Antibody Fv mutations against a BppU N-terminal domain-containing protein

The target is a BppU N-terminal domain-containing protein from Streptosporangiaceae.

Target sequence: MAGIYRLKIDQGSTVKRALRWLRNGVPVDLTGAKARMEIRTSAGGTLLHRLDTINGGLVLGGTDGTIQILIPAAASTAWGTLQGVYDLEVIFPDETVTRLIQGTVAISAEVTTGE

Starting Fv, with the heavy chain (HC) and light chain (LC) each numbered sequentially: VH: DVQLQESGPSLVKPSQTLSLTCSVTGDSVTSDQWSWIRKFPGNRLEYMGFVRINGSTEYNPSLKSRISITRDTSKNQYYLDLNSVTTEDTATYYCANYEGLYWGQGTLVTVSA VL: DIVLTQSPATLSVTPGNSVSLSCRASQSVSDYLHWYQQKSHESPRLLIKYAKSLASGIPSRFSGSGSGTDFTLSINSVETEDFGMYFCQQSHSKIPTFGGGTKLEIK

In silico complex, binder last:
Amino acid sequence: MAGIYRLKIDQGSTVKRALRWLRNGVPVDLTGAKARMEIRTSAGGTLLHRLDTINGGLVLGGTDGTIQILIPAAASTAWGTLQGVYDLEVIFPDETVTRLIQGTVAISAEVTTGE
Amino acid sequence: DVQLQESGPSLVKPSQTLSLTCSVTGDSVTSDQWSWIRKFPGNRLEYMGFVRINGSTEYNPSLKSRISITRDTSKNQYYLDLNSVTTEDTATYYCANYEGLYWGQGTLVTVSA
Amino acid sequence: DIVLTQSPATLSVTPGNSVSLSCRASQSVSDYLHWYQQKSHESPRLLIKYAKSLASGIPSRFSGSGSGTDFTLSINSVETEDFGMYFCQQSHSKIPTFGGGTKLEIK
């Protein structure tokens, strides 16, 4: 079942997050798989950003079971200070779709306010 | 505000290597994915390739034996090298981020003897 | 090789009227279809991403629709600054491809 994880993003920072998917202590083989992650204002709401294995926002590690999440600094600069929702789905070569993680995303403005 | 600027030769002879530089200001070259795109005479656009945040590259299969895209974080630049050019490589070359939000002004490169 | 076919090649319109530009893909690209404007001597400008999402700073008179193989860019009440070239681009394949463009010109 999908894990629930709150994603915190510092606005204007590059996001580099890595996870490894294990089943019974064994890395899941992601060879030939695809992945997609959408960040939206709400379920069914405005698309803020899409990461996938096509655009390079998600990078899969094959037999290592790793998934890198890569978000450009410029992407979160445009979002402003908000909360949203996301999910991350893996699509296997047999077309099985597994929602690996989902949750909320919070954009944290860095404290650059004056005195 | 992110700004991109192409630089390099405007004239290259056949069989030589075309080398272009994109200078990035307002963002780090490691904070985005960066592309090279060219526009041929007659308004045909071709996506040549890009470099990801993690440094890996993706190249157009029609160019993969001739193309190289690299980055230099100390100079905040990324580069196009296109080997063995012919007159068919005459085009306006653009640097851009992958999402297409930021573009350089473009530089015309003519391949001619 | 995903080929994008744009029609018409040229579209003449009187300012204030509305227009629709077509982009057809040789195979499904899902919603991985984007629209750009390019005026003479300028760089491309992103208008619509993922078929329907208006890019930041783009006027609401622009809108996109479609999925799969058939896509439309609509401009409601064309303004004089809207004349120029319009390109569709797919990002369903690892390397994007562009359509041949539609020239929007004053009637």

All the structures and outcomes here come from computation, so they reflect predicted interfaces and not measured affinities.

Round 1. HC R52L, in CDR-H2, is predicted to be tolerated, with no real change from the starting design. The arginine only grazes target G56, whereas leucine rests against it, and LC K94 gains a hydrogen bond to the backbone of target T53. These additions bring no clear benefit, and the arginine stays.

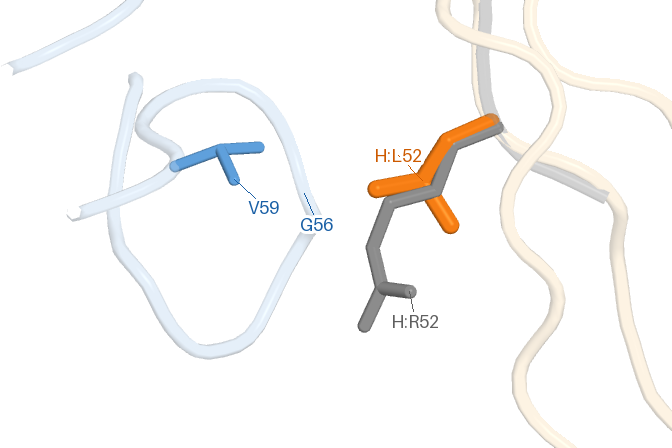
HC R52L near target G56 and V59, with the old side chain in gray, the new one in orange and target residues in blue. Each close-up shows one of several predicted models, with close polar atoms joined by dashes; the text counts only contacts that most of the models share.

Round 2. LC Y50M, in CDR-L2, is expected to give a much weaker binder. The tyrosine lies against target L47 and R50, and with methionine the complex can no longer be placed reliably. A flexible chain is probably a poor substitute for a broad, rigid ring on this surface, so the tyrosine is kept.

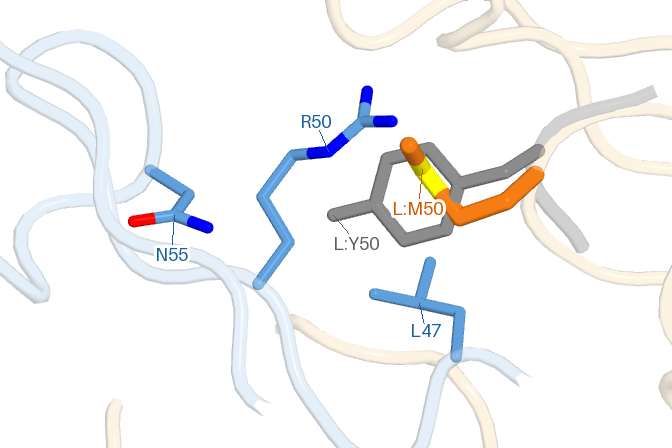
LC Y50M, overlaid on the earlier pose, with target L47, R50 and N55.

Round 3. HC T30L leaves predicted affinity about where it was. Neither threonine nor leucine makes a consistent target contact from this CDR-H1 position, so the added hydrophobic surface apparently has nothing to cover. The mutation is not carried forward.

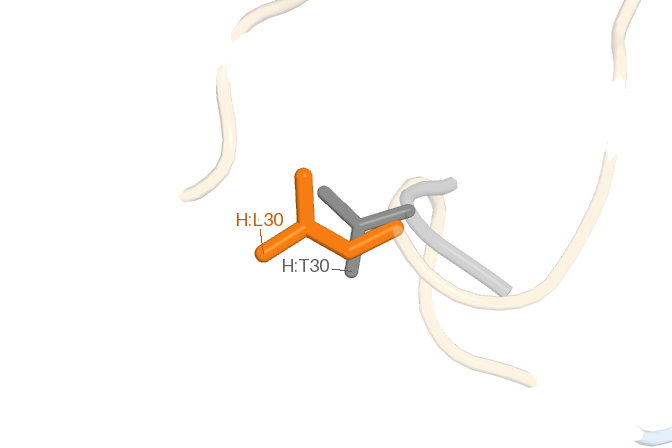
HC T30L, with no target residue near enough to be drawn.

Round 4. With HC D32G, also in CDR-H1, predicted affinity is lower. The aspartate sits against target P72, while the glycine variant has no dependable binding geometry. Glycine removes the side chain and makes the backbone more flexible, and either effect could be responsible. The aspartate remains.

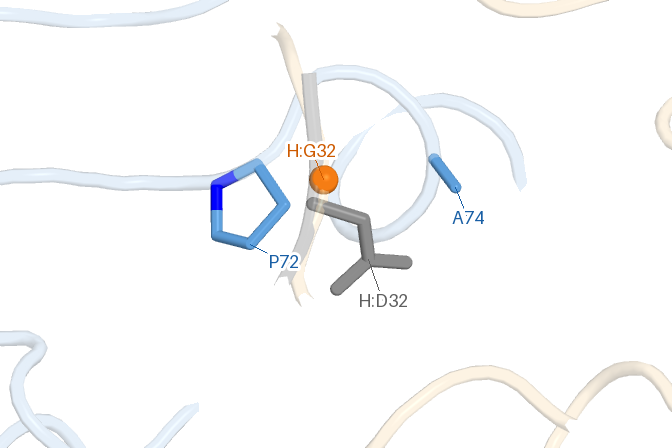
HC D32G beside target P72 and A74.

Round 5. LC Y32N+S93D underperforms the starting design in silico. In CDR-L1, LC Y32 covers target R50, D52 and I54 and hydrogen-bonds to D52, while LC S93 in CDR-L3 only brushes target I54. The variant's placement is uncertain. Losing the ring is a plausible cause, but so is adding a negative charge near this patch, and the pair is dropped without the two being separated.

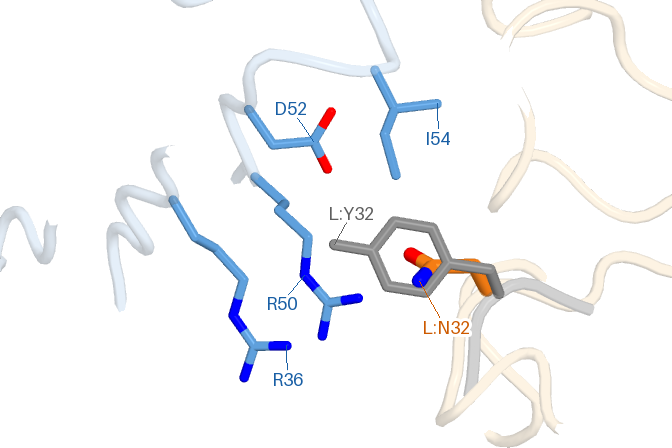
LC Y32N, superimposed on the earlier pose, with target R36, R50, D52 and I54.

Round 6. The calculation strongly disfavors HC Y98F, in CDR-H3. The tyrosine leans on target N55, and phenylalanine yields no trustworthy model of the complex. Only a hydroxyl is removed, and it has no identified hydrogen bond to the target, so the contacts do not explain the size of the loss. Tyrosine is retained.

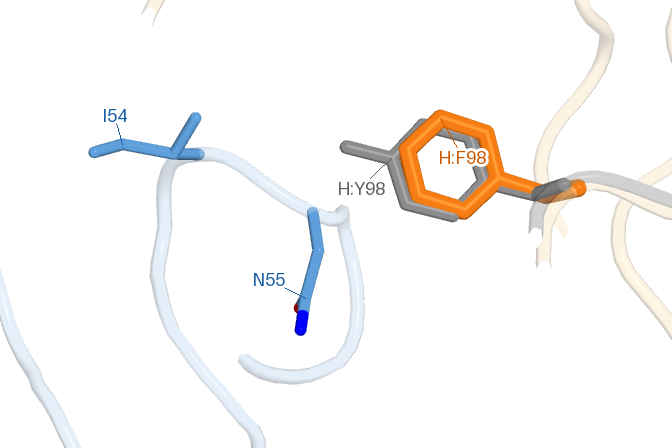
HC Y98F next to target I54 and N55.

Round 7. LC Y32R, on its own, is predicted to be very damaging. The tyrosine's contacts with target R50, D52 and I54 give way to a complex with no well-defined arrangement. Arginine could in principle pair with target D52, but it also brings a positive charge toward target R50 and gives up the ring, which may matter more. The starting design is still the best design so far.

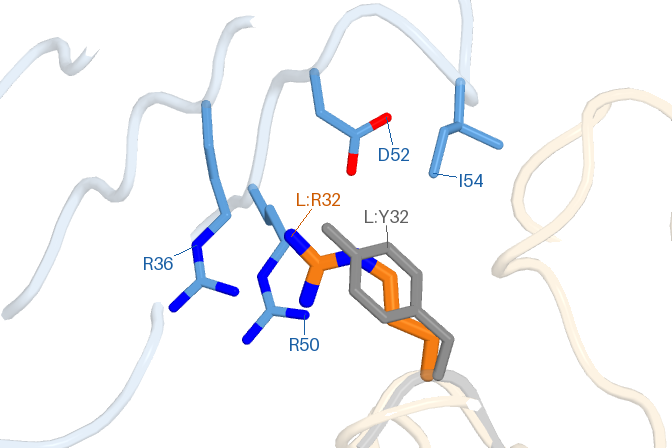
LC Y32R, placed on the earlier pose, among target R36, R50, D52 and I54.

Round 8. With LC D31E, in CDR-L1, predicted affinity is much higher. The aspartate forms a salt bridge with target R50. Glutamate, one methylene longer, pairs with target R40 instead and also touches target L47, and the Fv shifts on the target.

In the new pose, HC R52 hydrogen-bonds to the backbone of target I54, and HC L101 meets the helical target residues A74 and T77. Hydrogen bonds are lost between HC S31 and target T14, between the backbones of HC S31 and target A73, and between HC E99 and target H49. The benefit probably reflects this whole rearrangement as well as the new salt bridge. This becomes the best design so far.

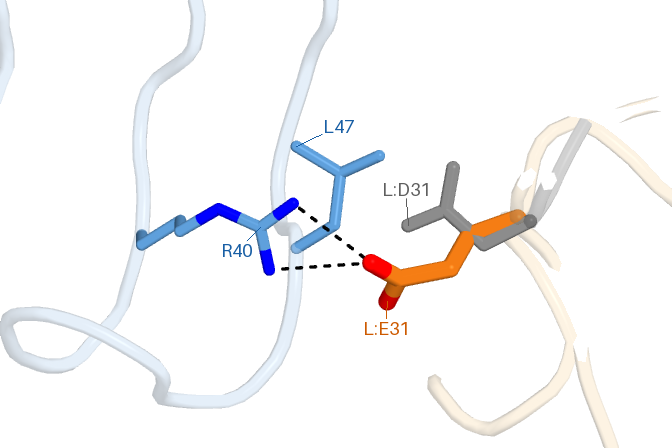
LC D31E with target R40 and L47, the old binder being overlaid on the new pose.

Round 9. LC Y50H is expected to be a weaker binder than the round 8 design. In the shifted pose, the tyrosine spans target L47, L48, H49 and R50, hydrogen-bonding to H49 and to the backbone of R50. Histidine touches only L47 and H49 and bonds to the L47 backbone instead. Together with the methionine result, this suggests that the site needs tyrosine's size and shape, so it stays.

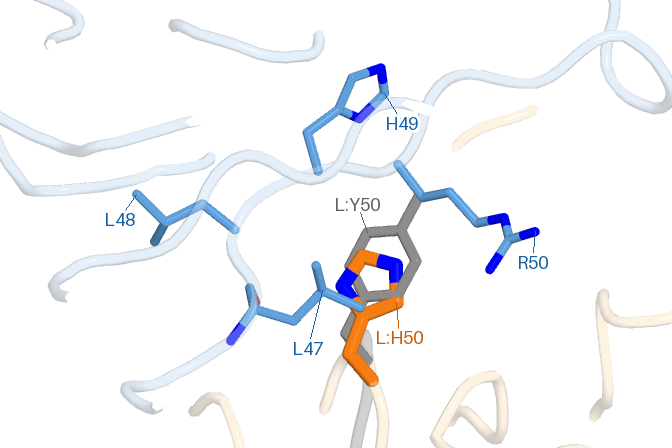
LC Y50H along target L47, L48, H49 and R50.

Round 10. HC N54Y+N97F falls far behind the best design so far in silico. Both asparagines are marginal contacts, HC N54 in CDR-H2 with target V59 and HC N97 in CDR-H3 with target A74. With two aromatics in their place, no reliable pose emerges. The rings may crowd the interface or disturb the loops, but neither can be blamed individually, and both are discarded.

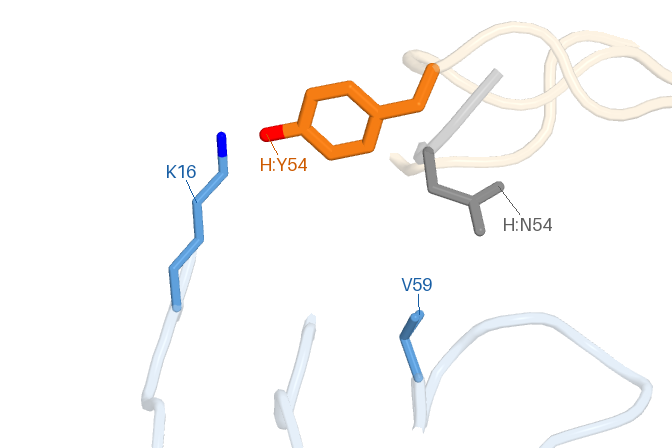
HC N54Y, laid over the earlier pose, near target K16 and V59.

Round 11. HC Q33A, in CDR-H1, lowers predicted affinity sharply. The glutamine hydrogen-bonds to the backbone of target N55, which an alanine side chain cannot do. The variant adopts a different pose, with the alanine against target A78. That hydrogen bond likely helps hold the Fv in register on the target loop, and the glutamine is kept.

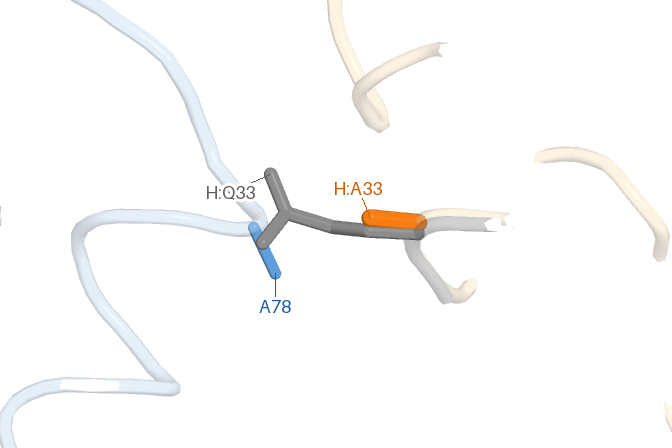
HC Q33A with target A78, the old binder being superimposed on the new pose.

Round 12. HC I53V + LC A55V is predicted to be advantageous. In CDR-H2, valine keeps the contact that isoleucine makes with target L70. In CDR-L2, the alanine scarcely reaches target A78, while valine sits against it. HC L101 also gains contact with A78, and LC S56 forms a backbone-to-backbone hydrogen bond with it.

On the other side of the balance, LC Y50 loses its hydrogen bond to target H49, and HC D1 comes close to the like-charged target E115. A closer fit around the target helix is a reasonable explanation for the gain, although neither mutation is tested alone. Both go into the best design so far.

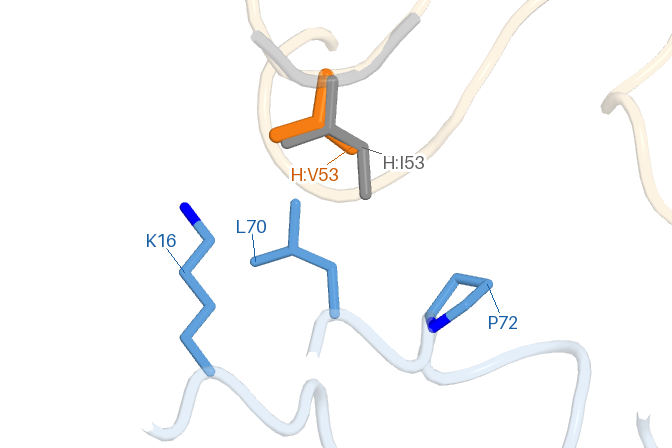
HC I53V near target K16, L70 and P72.

Round 13. HC V53F outperforms the round 12 design in silico. Valine touches only target L70, whereas phenylalanine covers both L70 and P72. Leucine and proline offer a nonpolar surface that suits an aromatic ring, so broader coverage is the likely reason. The close approach of HC D1 to target E115 also disappears, which may help. The phenylalanine is carried forward.

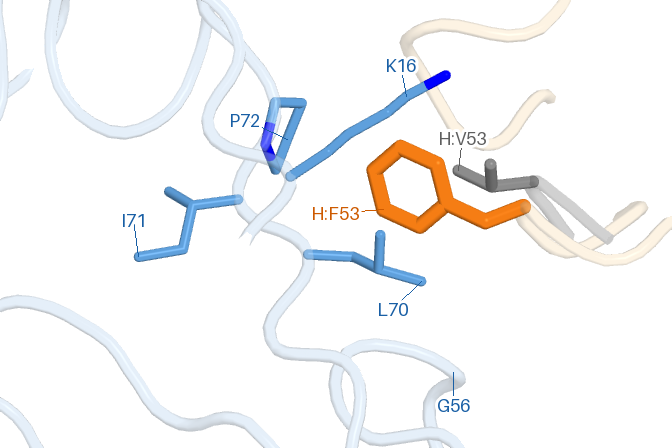
HC V53F among target K16, G56, L70, I71 and P72.

Round 14. LC Y32W is disfavored by the calculation relative to the round 13 design. The tyrosine now hydrogen-bonds to target E38 and R50 and lies against L47 and R50. Tryptophan keeps only the nonbonded contact with R50, and neighboring LC E31 loses touch with target L47. Aromatic character alone seems insufficient: every replacement tried here gives up tyrosine's particular combination of ring and hydroxyl. The tyrosine stays.

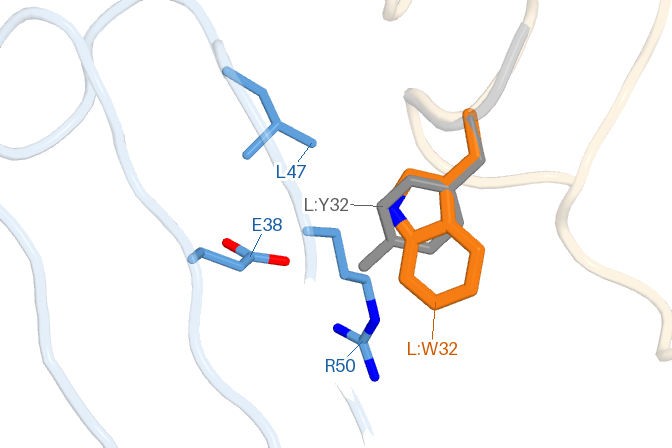
LC Y32W with target E38, L47 and R50.

Round 15. HC F53A is expected to weaken binding. Where phenylalanine spans target L70 and P72, alanine makes only a glancing contact with L70. This agrees with the valine comparison and supports the idea that the position benefits from enough hydrophobic bulk to cover both residues. Phenylalanine remains in place.

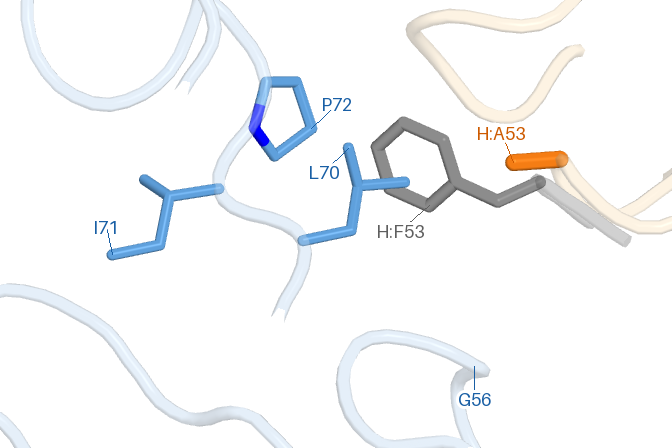
HC F53A facing target G56, L70, I71 and P72.

Round 16. For HC D32I+F50S, predicted affinity is far lower. HC D32 contacts target P72, while HC F50 in CDR-H2 only skims target N55, and the double mutant has no convincing docked arrangement. The earlier glycine result suggests that the aspartate matters, but removing the phenylalanine could also cost the binder internal support. The two effects cannot be separated, and neither mutation is kept.

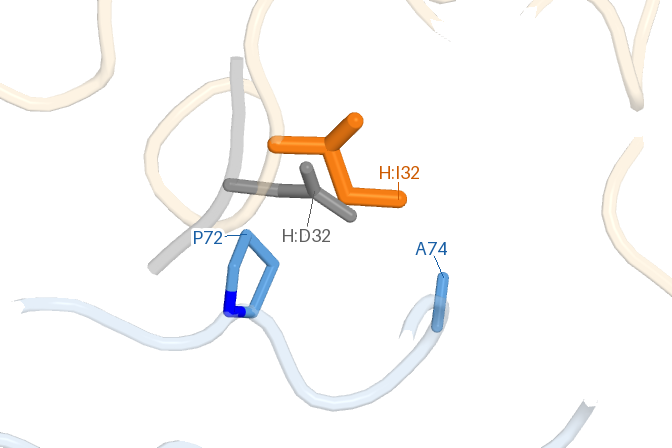
HC D32I beside target P72 and A74.

Round 17. LC S53A, in CDR-L2, is neutral in the calculation. Serine and alanine both sit at the fringe of target T46, L47 and L48, so the hydroxyl appears to add little. LC K94 picks up a contact with target I54 without a clear effect on the outcome, and the serine is retained.

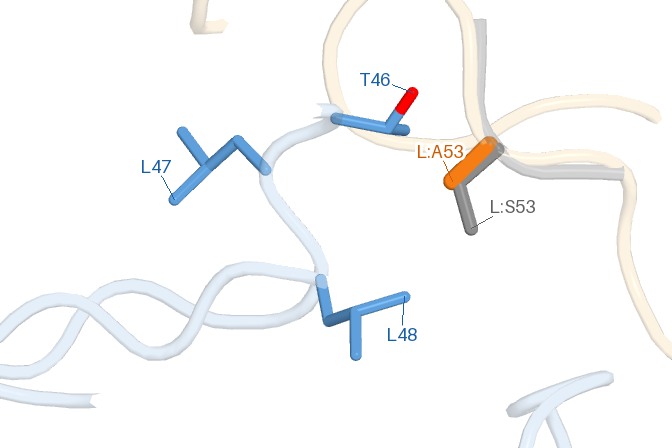
LC S53A near target T46, L47 and L48.

The best design overall is the one from round 13, which differs from the start by HC I53F + LC D31E + LC A55V. It is predicted to be a much stronger binder than the starting Fv, and its interface is modelled with confidence.

Final sequence: VH: DVQLQESGPSLVKPSQTLSLTCSVTGDSVTSDQWSWIRKFPGNRLEYMGFVRFNGSTEYNPSLKSRISITRDTSKNQYYLDLNSVTTEDTATYYCANYEGLYWGQGTLVTVSA VL: DIVLTQSPATLSVTPGNSVSLSCRASQSVSEYLHWYQQKSHESPRLLIKYAKSLVSGIPSRFSGSGSGTDFTLSINSVETEDFGMYFCQQSHSKIPTFGGGTKLEIK

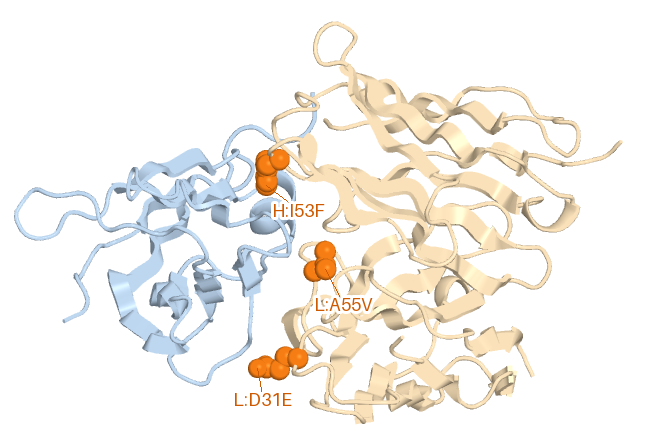
The whole final complex, with the target in pale blue, the binder in pale orange and the side chains that differ from the start as orange spheres.

So what does this target want from a binder? Around target E38, R40 and L47 to R50, the predictions favor a long acidic side chain flanked by two tyrosines. Glutamate at LC 31 reaches R40, tyrosine at LC 32 hydrogen-bonds to E38 and R50, and tyrosine at LC 50 lies along L47 to R50. At the target loop from I54 to G56, they favor glutamine at HC 33 to bond with the backbone and tyrosine at HC 98 against N55. HC R52 adds another backbone hydrogen bond in the final pose, though leucine is tolerated there in the starting design.

The nonpolar patches are best met by hydrophobic side chains in these models. Phenylalanine at HC 53 covers target L70 and P72, with the aspartate at HC 32 also against P72. The target helix bearing A74, T77 and A78 is contacted by HC L101, HC Y102, LC V55 and the backbone of LC S56, with the valine's benefit seen only as part of a pair.

The calculations argue against replacing the tyrosines at LC 32, LC 50 and HC 98, even with other aromatics, against stripping the side chains from HC 32, HC 33 or HC 53, and against adding large rings at HC 54 and HC 97 together. The peripheral changes tried at HC 30 and LC 53 make little predicted difference.